The target is ferredoxin:thioredoxin reductase from Euryarchaeota archaeon, and the binder is a nanobody.

Target sequence: MTAAISDEEIEKHTNTLRNFAKSTGYTLNPDDAFLRIIVIGLLENKKRFGYASCPCRIADGQLEKDKDIICPCVYRDPDLVEYGRCLCGLYVNEDYISGKKGREPIPDRRKTHKMSR

Starting nanobody: EVQLVESGGGLVQAGGSLRLSCAASGFYLIFGYTTWYRQAPGKEREWVAAIATDGRTDYADSVKGRFTISRDNSKNTVYLQMNSLKPEDTAVYYCNVEKRYTRYESEEYWGQGTQVTVSS

Here is the predicted structure of the unmutated complex.
Amino acid sequence: MTAAISDEEIEKHTNTLRNFAKSTGYTLNPDDAFLRIIVIGLLENKKRFGYASCPCRIADGQLEKDKDIICPCVYRDPDLVEYGRCLCGLYVNEDYISGKKGREPIPDRRKTHKMSR
Amino acid sequence: EVQLVESGGGLVQAGGSLRLSCAASGFYLIFGYTTWYRQAPGKEREWVAAIATDGRTDYADSVKGRFTISRDNSKNTVYLQMNSLKPEDTAVYYCNVEKRYTRYESEEYWGQGTQVTVSS
Repeated sequence: MTAAISDEEIEKHTNTLRNFAKSTGYTLNPDDAFLRIIVIGLLENKKRFGYASCPCRIADGQLEKDKDIICPCVYRDPDLVEYGRCLCGLYVNEDYISGKKGREPIPDRRKTHKMSR
Repeated sequence: EVQLVESGGGLVQAGGSLRLSCAASGFYLIFGYTTWYRQAPGKEREWVAAIATDGRTDYADSVKGRFTISRDNSKNTVYLQMNSLKPEDTAVYYCNVEKRYTRYESEEYWGQGTQVTVSS
């Protein structure tokens, strides 16, 4: 059972992500309410697995198998280029913000998972 | 605690439209796999449509081109837009969410359902 994530933890991690994005030349999703949801998902995964895997992907639950989906995932850059956003929508580019991209589903580049049913 | 509440059902004439909603609390739908099912009296439950965390959608052949599933993450709600309704679409519609933590560990939640009745 995972303890509830406090508003203070959420704000602290959000600021960490903003600073990281700024210093590395990336843009976070400008929707603050959405950003908060993704941060909660990252923190819940960190508490569950010991690392902040992407909350929109199914983890293996083993660090050595999940390195590719620890945020920022290895798929971020190709997804930004092709679709204007990363899978969860944490990172976005100008095509996303302008509305040119971001409406299409992103194919799962990770070959270890399939959509059930 | 996770709760799913369906709404938007009702009585509609054939050819008409309805929009079903599945509103979630205690869980963010973007992190799960959301499915609409339906069940008519005396029949087995039928898979209708699904939306994955990545936004991919899938539909039963019987509803393709008429039904559209979508998700509004800001409202934590999944919708089923049902157009060109037929009497055969009459059923109780159920929302289901599955959160897979790993290949072996998942949790599944159901709503109570909303009645859709299509008259000729």

Every structure and every binding outcome described here was computed, and none was measured in a laboratory. Residues are numbered sequentially along each chain shown, not by an antibody numbering scheme.

### Step 1: positions 31 and 53

The first step joined two substitutions in the nanobody, phenylalanine 31 to methionine in CDR1 and threonine 53 to asparagine in CDR2. The pair scored far below the starting design, which therefore remained the template.

In the template, the binder's Phe31 lay against a mostly nonpolar patch of the target made up of Ile37, Ile38, Gly41, Pro55 and Cys56. Thr53 also met Cys56, packing on it and hydrogen bonding to its backbone through the side chain. With both residues changed, the model no longer settled on a placement it could trust, so there were no reliable new contacts to compare. The two effects could not be separated, and the contacts alone do not say which substitution did more harm.

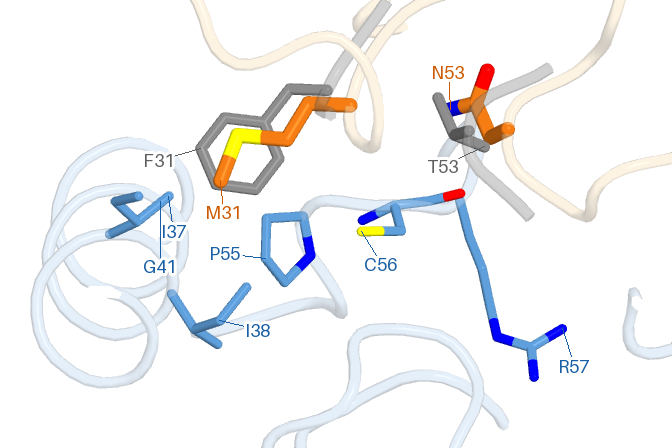
Close-up of phenylalanine 31 to methionine and threonine 53 to asparagine, with the old side chains in gray, the new ones in orange and the target's Ile37, Ile38, Gly41, Pro55, Cys56 and Arg57 in blue. Each close-up shows one of several predicted models, with close polar atoms joined by dashes; only those that persist from model to model count as bonds in the text.

### Step 2: position 33

Here a single CDR1 residue changed, tyrosine 33 to aspartate. Predicted binding was stronger, and Asp33 was carried forward in a new template.

Tyr33 had made only marginal contact with the target's Ser116 and Arg117. Asp33 instead packed on the target's His113 and hydrogen bonded to it. Other binder residues gained contacts as well: Thr53 packed on His113, the Arg56 side chain hydrogen bonded to the backbone of His113, and Glu98 hydrogen bonded to Ser116. A likely reason for the gain is polarity, since a compact side chain able to hydrogen bond appeared to suit this polar stretch of the target better than a large aromatic ring that hardly touched it.

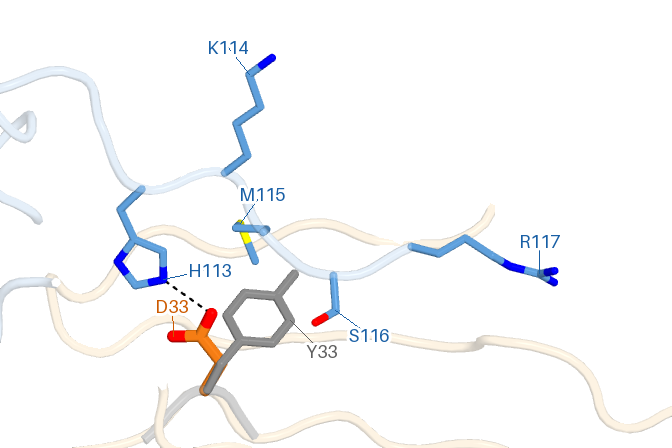
Close-up of tyrosine 33 to aspartate, with the target's His113, Lys114, Met115, Ser116 and Arg117.

### Step 3: position 57

The next substitution was threonine 57 to valine, in CDR2. Its score was essentially level with the template's, and the template was kept.

Thr57 sat at the edge of the interface, where it only grazed the target's Met115, and Val57 did the same. The two side chains are similar in size, but valine lacks threonine's hydroxyl group. That hydroxyl had made no listed contact with the target, which probably explains why its loss mattered so little.

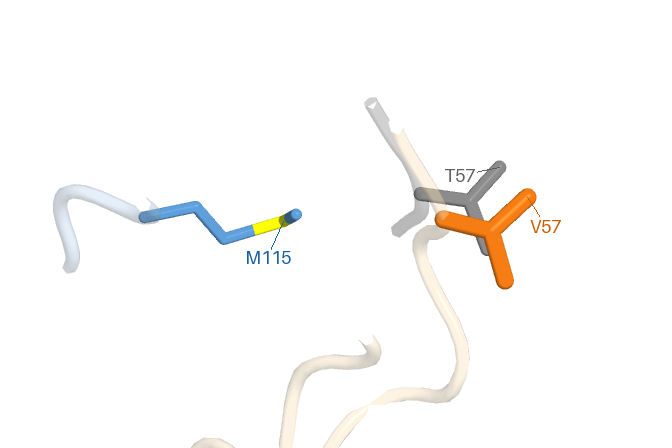
Close-up of threonine 57 to valine, with the target's Met115.

### Step 4: positions 101, 102 and 109

Three CDR3 substitutions were made together: tyrosine 101 to aspartate, threonine 102 to glutamate and tyrosine 109 to phenylalanine. The variant came out far behind in the prediction, and the template stayed as it was.

Before the change, the binder's Tyr101 packed on the target's Arg48, and its backbone hydrogen bonded with that of Ala59. Thr102 packed on Phe49, Ala59 and Asp60, while Tyr109 lightly touched Met1. The model gave no dependable placement for the triple variant. One possible cost was charge, because Glu102 would have brought a second negative group to a site beside the target's Asp60. An acid at 101 might have been expected to favor Arg48, yet any such benefit did not rescue the combination.

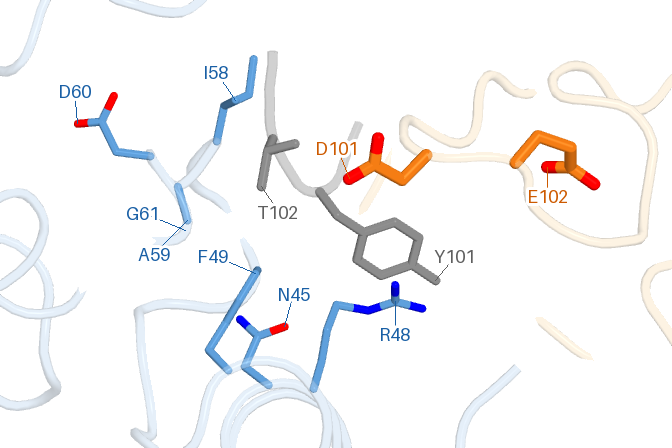
Close-up of tyrosine 101 to aspartate and threonine 102 to glutamate, laid onto the earlier design's pose, with the target's Asn45, Arg48, Phe49, Ile58, Ala59, Asp60 and Gly61.

### Step 5: positions 28, 50 and 100

This step combined tyrosine 28 to phenylalanine in CDR1, alanine 50 to tyrosine in CDR2 and arginine 100 to valine in CDR3. Predicted affinity decreased by a large margin, so none of the three was kept.

Phe28 held the same packing on the target's Ile37 and Ile40 that Tyr28 had made. Elsewhere much was lost. Arg100 had packed on Ile58 and hydrogen bonded to His113 and to the backbone of Lys114; Val100 packed on Ile58 and Met115 but made neither hydrogen bond. Tyr50 found no steady contact, whereas Ala50 had at least brushed Met115. Asp33 lost both its contacts with His113, and Ala52 no longer packed on Met115. The bulk of Tyr50, in place of a very small alanine, may have disturbed this region, although the step did not isolate it.

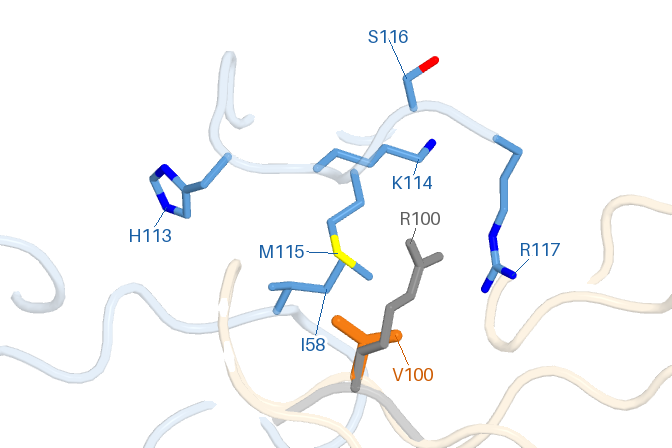
Close-up of arginine 100 to valine, with the target's Ile58, His113, Lys114, Met115, Ser116 and Arg117.

### Step 6: positions 100 and 102

Two CDR3 substitutions were paired, arginine 100 to tyrosine and threonine 102 to arginine. The pair was superior by the score, and both residues joined the template alongside Asp33.

Tyr100 packed on the target's Ile58 and His113, giving up the hydrogen bonds Arg100 had made to His113 and to the backbone of Lys114. Arg102 kept the packing on Phe49 but not that on Ala59 and Asp60. The neighboring Arg103 of the binder, itself unchanged, now packed on Asp60, formed a salt bridge with it, and shared a backbone-to-backbone hydrogen bond with Ala59. There were losses too: Asp33 and Thr53 stopped packing on His113, and Arg56 stopped packing on Met115. The new pairing of opposite charges between Arg103 and Asp60 plausibly outweighed these, but the gain belongs to the pair, not to either substitution alone.

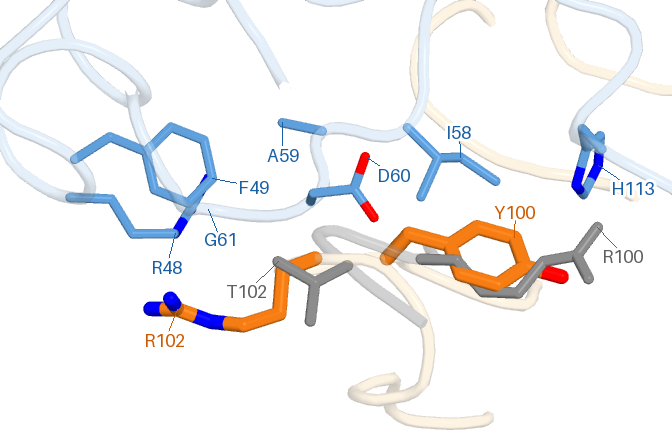
Close-up of threonine 102 to arginine and arginine 100 to tyrosine, with the target's Arg48, Phe49, Ile58, Ala59, Asp60, Gly61 and His113.

### Step 7: positions 54, 56 and 100

The new template was tested with aspartate 54 to histidine and arginine 56 to threonine, both in CDR2, and tyrosine 100 to aspartate in CDR3. By the score this variant was greatly inferior, and the template was unchanged.

His54 actually gained contacts, packing on the target's Leu87 and His113 and sharing a backbone-to-backbone hydrogen bond with Ile106, where Asp54 had packed on Leu87 alone. Thr56, like Arg56, barely met Pro105 and Met115. At position 100, aspartate still touched Ile58 but lost the packing on His113. Arg103 also lost its packing on Asp60 and its hydrogen bond to the backbone of Thr112, though it moved away from the like-charged Arg110. A short, charged Asp100 was probably a poor partner for nonpolar Ile58, but three changes were mixed here.

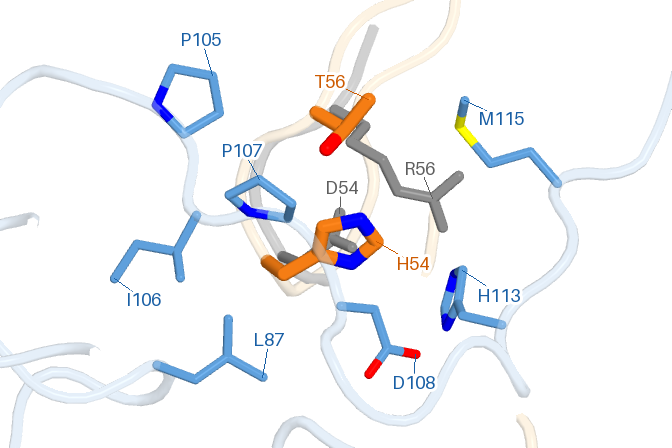
Close-up of aspartate 54 to histidine and arginine 56 to threonine, with the target's Leu87, Pro105, Ile106, Pro107, Asp108, His113 and Met115.

### Step 8: positions 31, 100 and 101

Phenylalanine 31 to leucine in CDR1 was combined with tyrosine 100 to glutamate and tyrosine 101 to phenylalanine in CDR3. The variant scored far below the template, and nothing was carried forward.

In the template, Phe31 covered the target's Ile37, Ile38, Gly41, Pro55 and Cys56, Tyr100 packed on Ile58 and His113, and Tyr101 packed on Arg48. The changed nanobody had no reliably modelled position, so its contacts cannot explain the result. Glu100, which would have set a negative charge near nonpolar Ile58, may have contributed. The change at 101 removed only a hydroxyl group, but its separate effect is unknown.

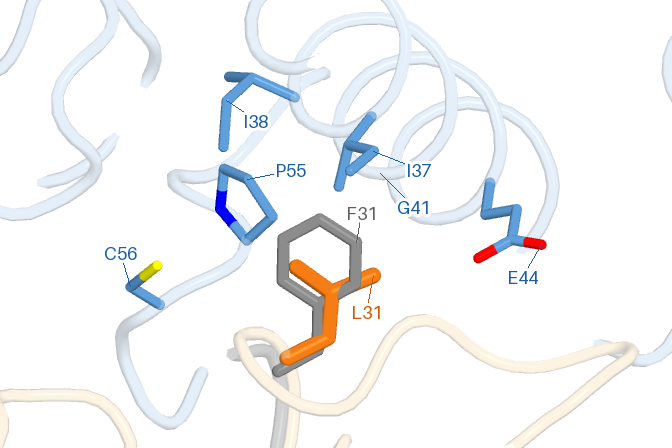
Close-up of phenylalanine 31 to leucine, with the target's Ile37, Ile38, Gly41, Glu44, Pro55 and Cys56.

### Step 9: position 103

A single CDR3 substitution, arginine 103 to glycine, was tried next. Predicted binding was much weaker, and Arg103 stayed in the template.

Arg103 had been one of the busiest residues in the interface. It packed on the target's Asp60 and Thr112, formed a salt bridge with Asp60, and hydrogen bonded to both the side chain and the backbone of Thr112, all despite lying near the like-charged Arg110. Gly103 kept only the backbone-to-backbone hydrogen bond with Ala59. The binder's Tyr104 partly filled in, packing on Ile58 and hydrogen bonding to the backbones of Thr112 and His113, while Tyr100 lost its packing on His113. The likeliest reason for the drop is that glycine has no side chain with which to replace the charge pairing to Asp60.

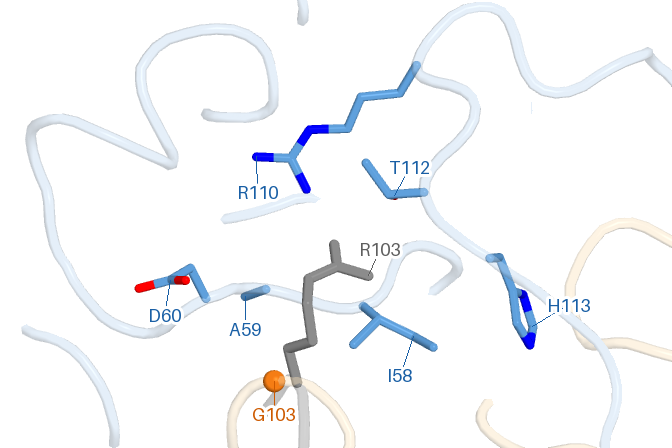
Close-up of arginine 103 to glycine, with the target's Ile58, Ala59, Asp60, Arg110, Thr112 and His113.

### Step 10: positions 57, 102 and 103

This step brought together threonine 57 to histidine in CDR2 with arginine 102 to lysine and arginine 103 to serine in CDR3. It came out far behind in the prediction, leaving the template in place.

His57 remained peripheral, grazing the target's Pro105 and Met115. Lys102 preserved the packing on Phe49 that Arg102 had made. The clear loss was at 103, where serine kept the backbone hydrogen bond with Ala59 but none of arginine's side-chain contacts with Asp60 and Thr112. Serine is short and uncharged, so the missing salt bridge probably accounts for much of the fall, in keeping with the glycine result.

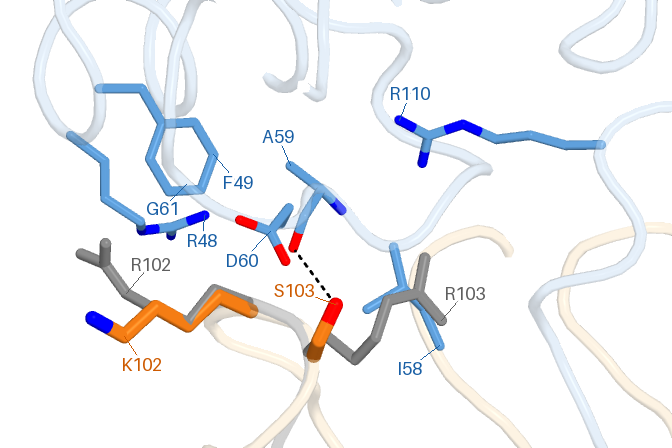
Close-up of arginine 103 to serine and arginine 102 to lysine, with the target's Arg48, Phe49, Ile58, Ala59, Asp60, Gly61 and Arg110.

### Step 11: positions 28 and 103

Tyrosine 28 to lysine, in CDR1, was joined to arginine 103 to leucine, in CDR3. Predicted affinity decreased sharply, and the template was retained.

Tyr28 had packed on the target's Ile37 and Ile40, and Arg103 had bridged to Asp60 and hydrogen bonded to Thr112. No trustworthy arrangement emerged for the double variant, so its new contacts are unknown. The substitutions may have exchanged the wrong properties at both sites, placing a charge near two isoleucines and a nonpolar side chain near an aspartate. The step could not show how much each one cost.

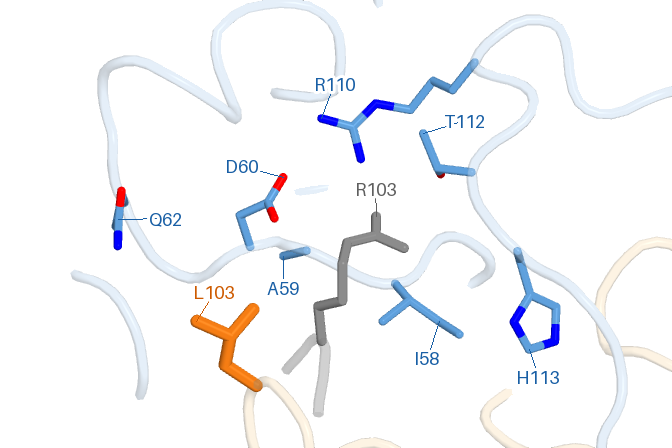
Close-up of arginine 103 to leucine, laid onto the earlier design's pose, with the target's Ile58, Ala59, Asp60, Gln62, Arg110, Thr112 and His113.

### Step 12: position 28

Tyrosine 28 to serine was tested alone. The variant was inferior by a wide margin, and Tyr28 remained in the template.

The contacts offered a simple account. Tyr28 packed on the target's Ile37 and Ile40, whereas Ser28 only just reached Ile37 and missed Ile40. Serine is small and polar, so it probably could not supply the nonpolar surface that the tyrosine ring had laid against the two isoleucines. With no other change present, the predicted loss belonged to this position.

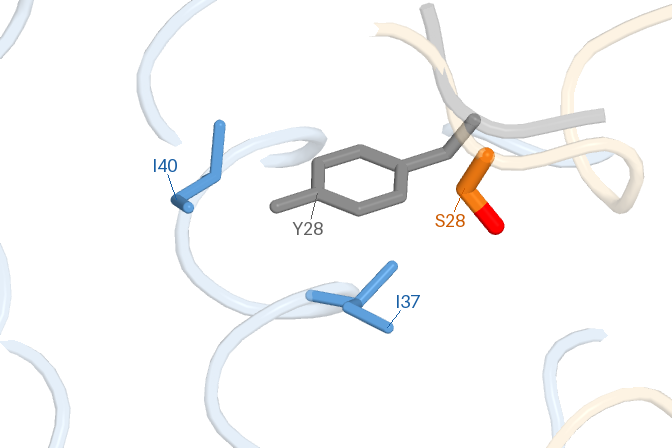
Close-up of tyrosine 28 to serine, with the target's Ile37 and Ile40.

### Step 13: positions 28 and 33

Two CDR1 substitutions came together, tyrosine 28 to glycine and aspartate 33 to tyrosine, the second restoring the residue of the starting design. Predicted binding was far weaker, and neither was adopted.

Gly28 hardly met Ile37, much as Ser28 had. Tyr33 packed on the target's Ser116 but lost Asp33's hydrogen bond to His113. The binder's Ile30 gained packing on Cys88, while in CDR2 Ala52 came off Met115, Thr53 off Cys56 and Asp54 off Leu87. The absence of any side chain at 28 was a probable contributor, given the serine result, but the share due to Tyr33 was not isolated.

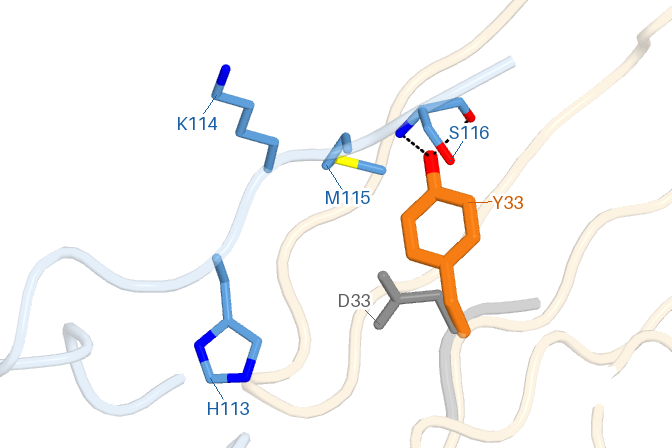
Close-up of aspartate 33 to tyrosine, with the target's His113, Lys114, Met115 and Ser116.

### Step 14: position 30

Isoleucine 30 to asparagine, again in CDR1, was made alone. It scored far below the template, which kept Ile30.

Ile30 had packed on the target's Phe34 and Cys56. Asn30 lay near Phe34, Ile37, Ile38 and Cys56 but met each of them only faintly. The likely cause is polarity: asparagine's amide had no listed hydrogen-bonding partner among these largely nonpolar neighbors, and it replaced a side chain that suited them.

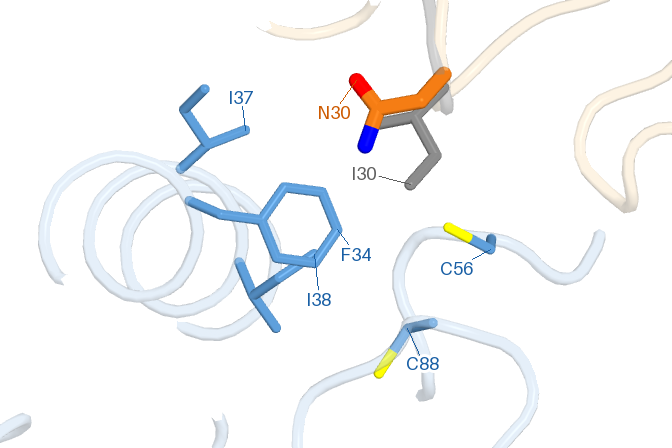
Close-up of isoleucine 30 to asparagine, with the target's Phe34, Ile37, Ile38, Cys56 and Cys88.

### Step 15: positions 33, 53 and 59

Aspartate 33 to glutamine in CDR1 was combined with threonine 53 to isoleucine and tyrosine 59 to arginine in CDR2. The trio came out ahead in the prediction, and all three entered the template.

Gln33 exchanged the hydrogen bond to His113 for hydrogen bonds to the side chain and backbone of the target's Ser116. Ile53 gave up Thr53's hydrogen bond to the backbone of Cys56, yet packed more widely, on Cys56, Arg57, Ile58 and His113. Arg59 had no steady contact, whereas Tyr59 had hydrogen bonded to Arg117 through its own backbone. Ala50 gained packing on Met115, and Tyr100 lost its packing on His113. The broader nonpolar contact of Ile53 may have helped, but the step did not divide the credit among the three.

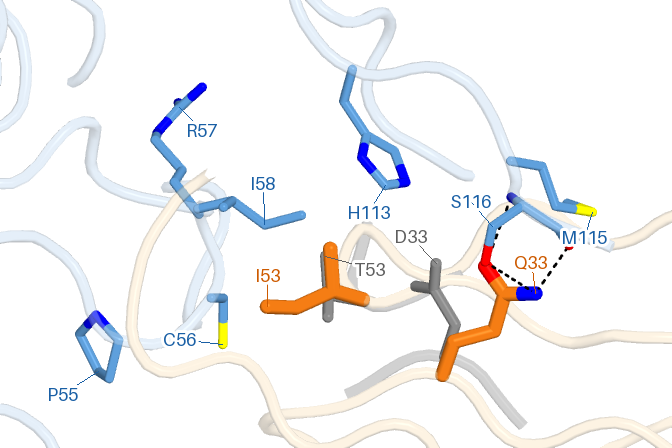
Close-up of threonine 53 to isoleucine and aspartate 33 to glutamine, with the target's Pro55, Cys56, Arg57, Ile58, His113, Met115 and Ser116.

### Step 16: positions 50 and 103

The updated template was then given alanine 50 to valine in CDR2 and arginine 103 to histidine in CDR3. The pair scored below it, by a plain margin, and was set aside.

Val50 only skimmed the target's Met115 and Ser116, where Ala50 had packed on Met115. His103 kept the backbone hydrogen bond with Ala59 but lost the salt bridge to Asp60 and the hydrogen bonds to Thr112. Asn73, in the binder's framework, gained packing on Phe34. Histidine is shorter than arginine and less reliably charged, which may explain the lost pairing with Asp60, though Val50 could also have contributed.

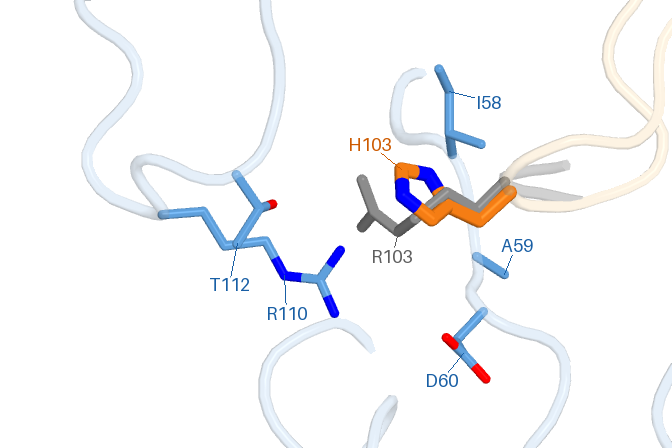
Close-up of arginine 103 to histidine, with the target's Ile58, Ala59, Asp60, Arg110 and Thr112.

### Step 17: positions 31, 56 and 102

Phenylalanine 31 to methionine in CDR1, arginine 56 to asparagine in CDR2 and arginine 102 to tyrosine in CDR3 were tried as a set. Predicted affinity fell by a large margin, and the template did not change.

Phe31 still covered Ile37, Ile38, Gly41, Pro55 and Cys56 in the template, Arg102 packed on Phe49, and Arg56 made only faint contact with Pro105, His113 and Met115. The variant yielded no pose worth interpreting. Methionine is nonpolar but not aromatic, so the loss of the ring at 31 may have mattered, but the set left this unproven.

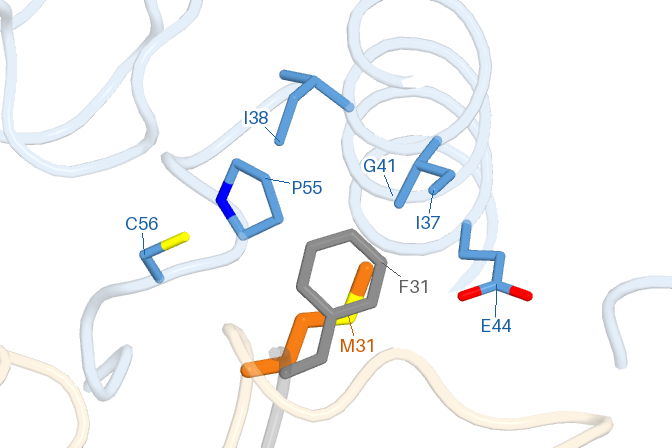
Close-up of phenylalanine 31 to methionine, with the target's Ile37, Ile38, Gly41, Glu44, Pro55 and Cys56.

### Step 18: positions 28 and 100

The last step paired tyrosine 28 to phenylalanine in CDR1 with tyrosine 100 to methionine in CDR3. The double variant was inferior by the score, by a plain but not large margin, and the template stood.

Phe28 packed on the target's Ile37 and Ile40 just as Tyr28 had, and Met100 still packed on Ile58. Asn73 even gained packing on Phe34. The listed contacts therefore do not explain the decline, and neither substitution can be singled out.

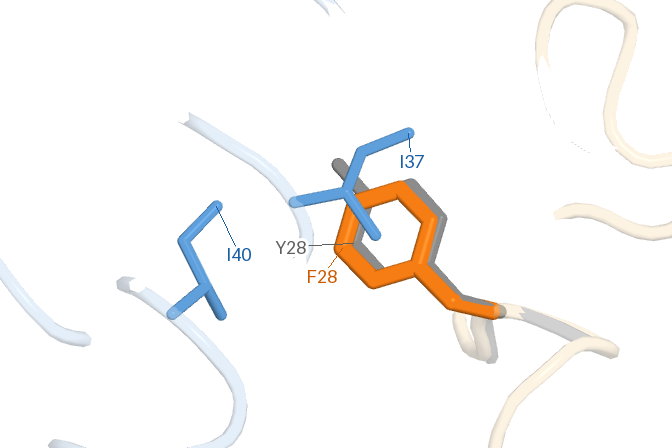
Close-up of tyrosine 28 to phenylalanine, with the target's Ile37 and Ile40.

### The final design

The best design overall was the template set at step 15. It differed from the starting nanobody by Gln33, Ile53, Arg59, Tyr100 and Arg102, and its predicted binding was far stronger than the start's.

Final nanobody: EVQLVESGGGLVQAGGSLRLSCAASGFYLIFGQTTWYRQAPGKEREWVAAIAIDGRTDRADSVKGRFTISRDNSKNTVYLQMNSLKPEDTAVYYCNVEKYYRRYESEEYWGQGTQVTVSS

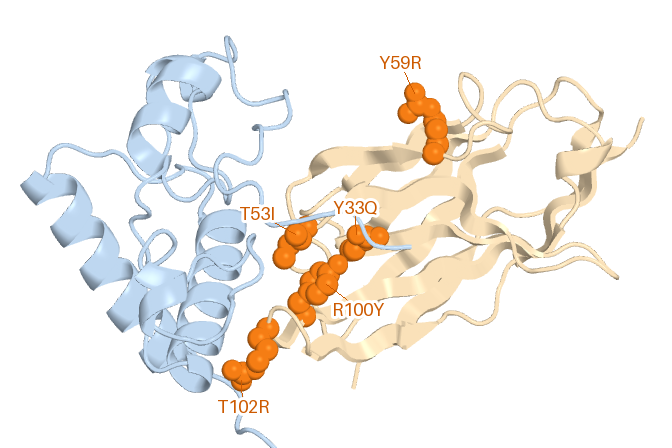
The whole final complex, with the target in pale blue, the binder in pale orange and the side chains that differ from the start shown as orange spheres.

### What this target wants from a binder

The predictions favor a nonpolar CDR1 set against the target's Phe34, Ile37, Ile38, Ile40 and Cys56. Ile30 and Tyr28 have the clearest support, since a single polar substitution at either was costly. Phenylalanine at 28 kept the contacts, but was tried only in losing combinations. Phe31 also appears worth keeping: methionine and leucine both failed there, though always with other changes.

Near His113 and Ser116, position 33 favors a compact, hydrogen-bonding side chain. Aspartate alone improved on tyrosine, while glutamine arrived with two other changes. Isoleucine at 53 is promising on the same terms. Position 50 may need to stay small, and position 57 tolerated valine.

In CDR3, Arg103 is the residue to protect, because it pairs with the target's Asp60. Glycine alone was costly there, and serine, leucine and histidine all fell behind in combinations. Tyr100 over Ile58 and Arg102 over Phe49 came in together, so their separate worth is open; acids at 100 appeared only in losing sets. Tyr101, against Arg48, is best left alone until it is tested singly.

What to avoid, on these predictions, is a polar or very small residue facing the isoleucine patch, and the loss of positive charge opposite Asp60.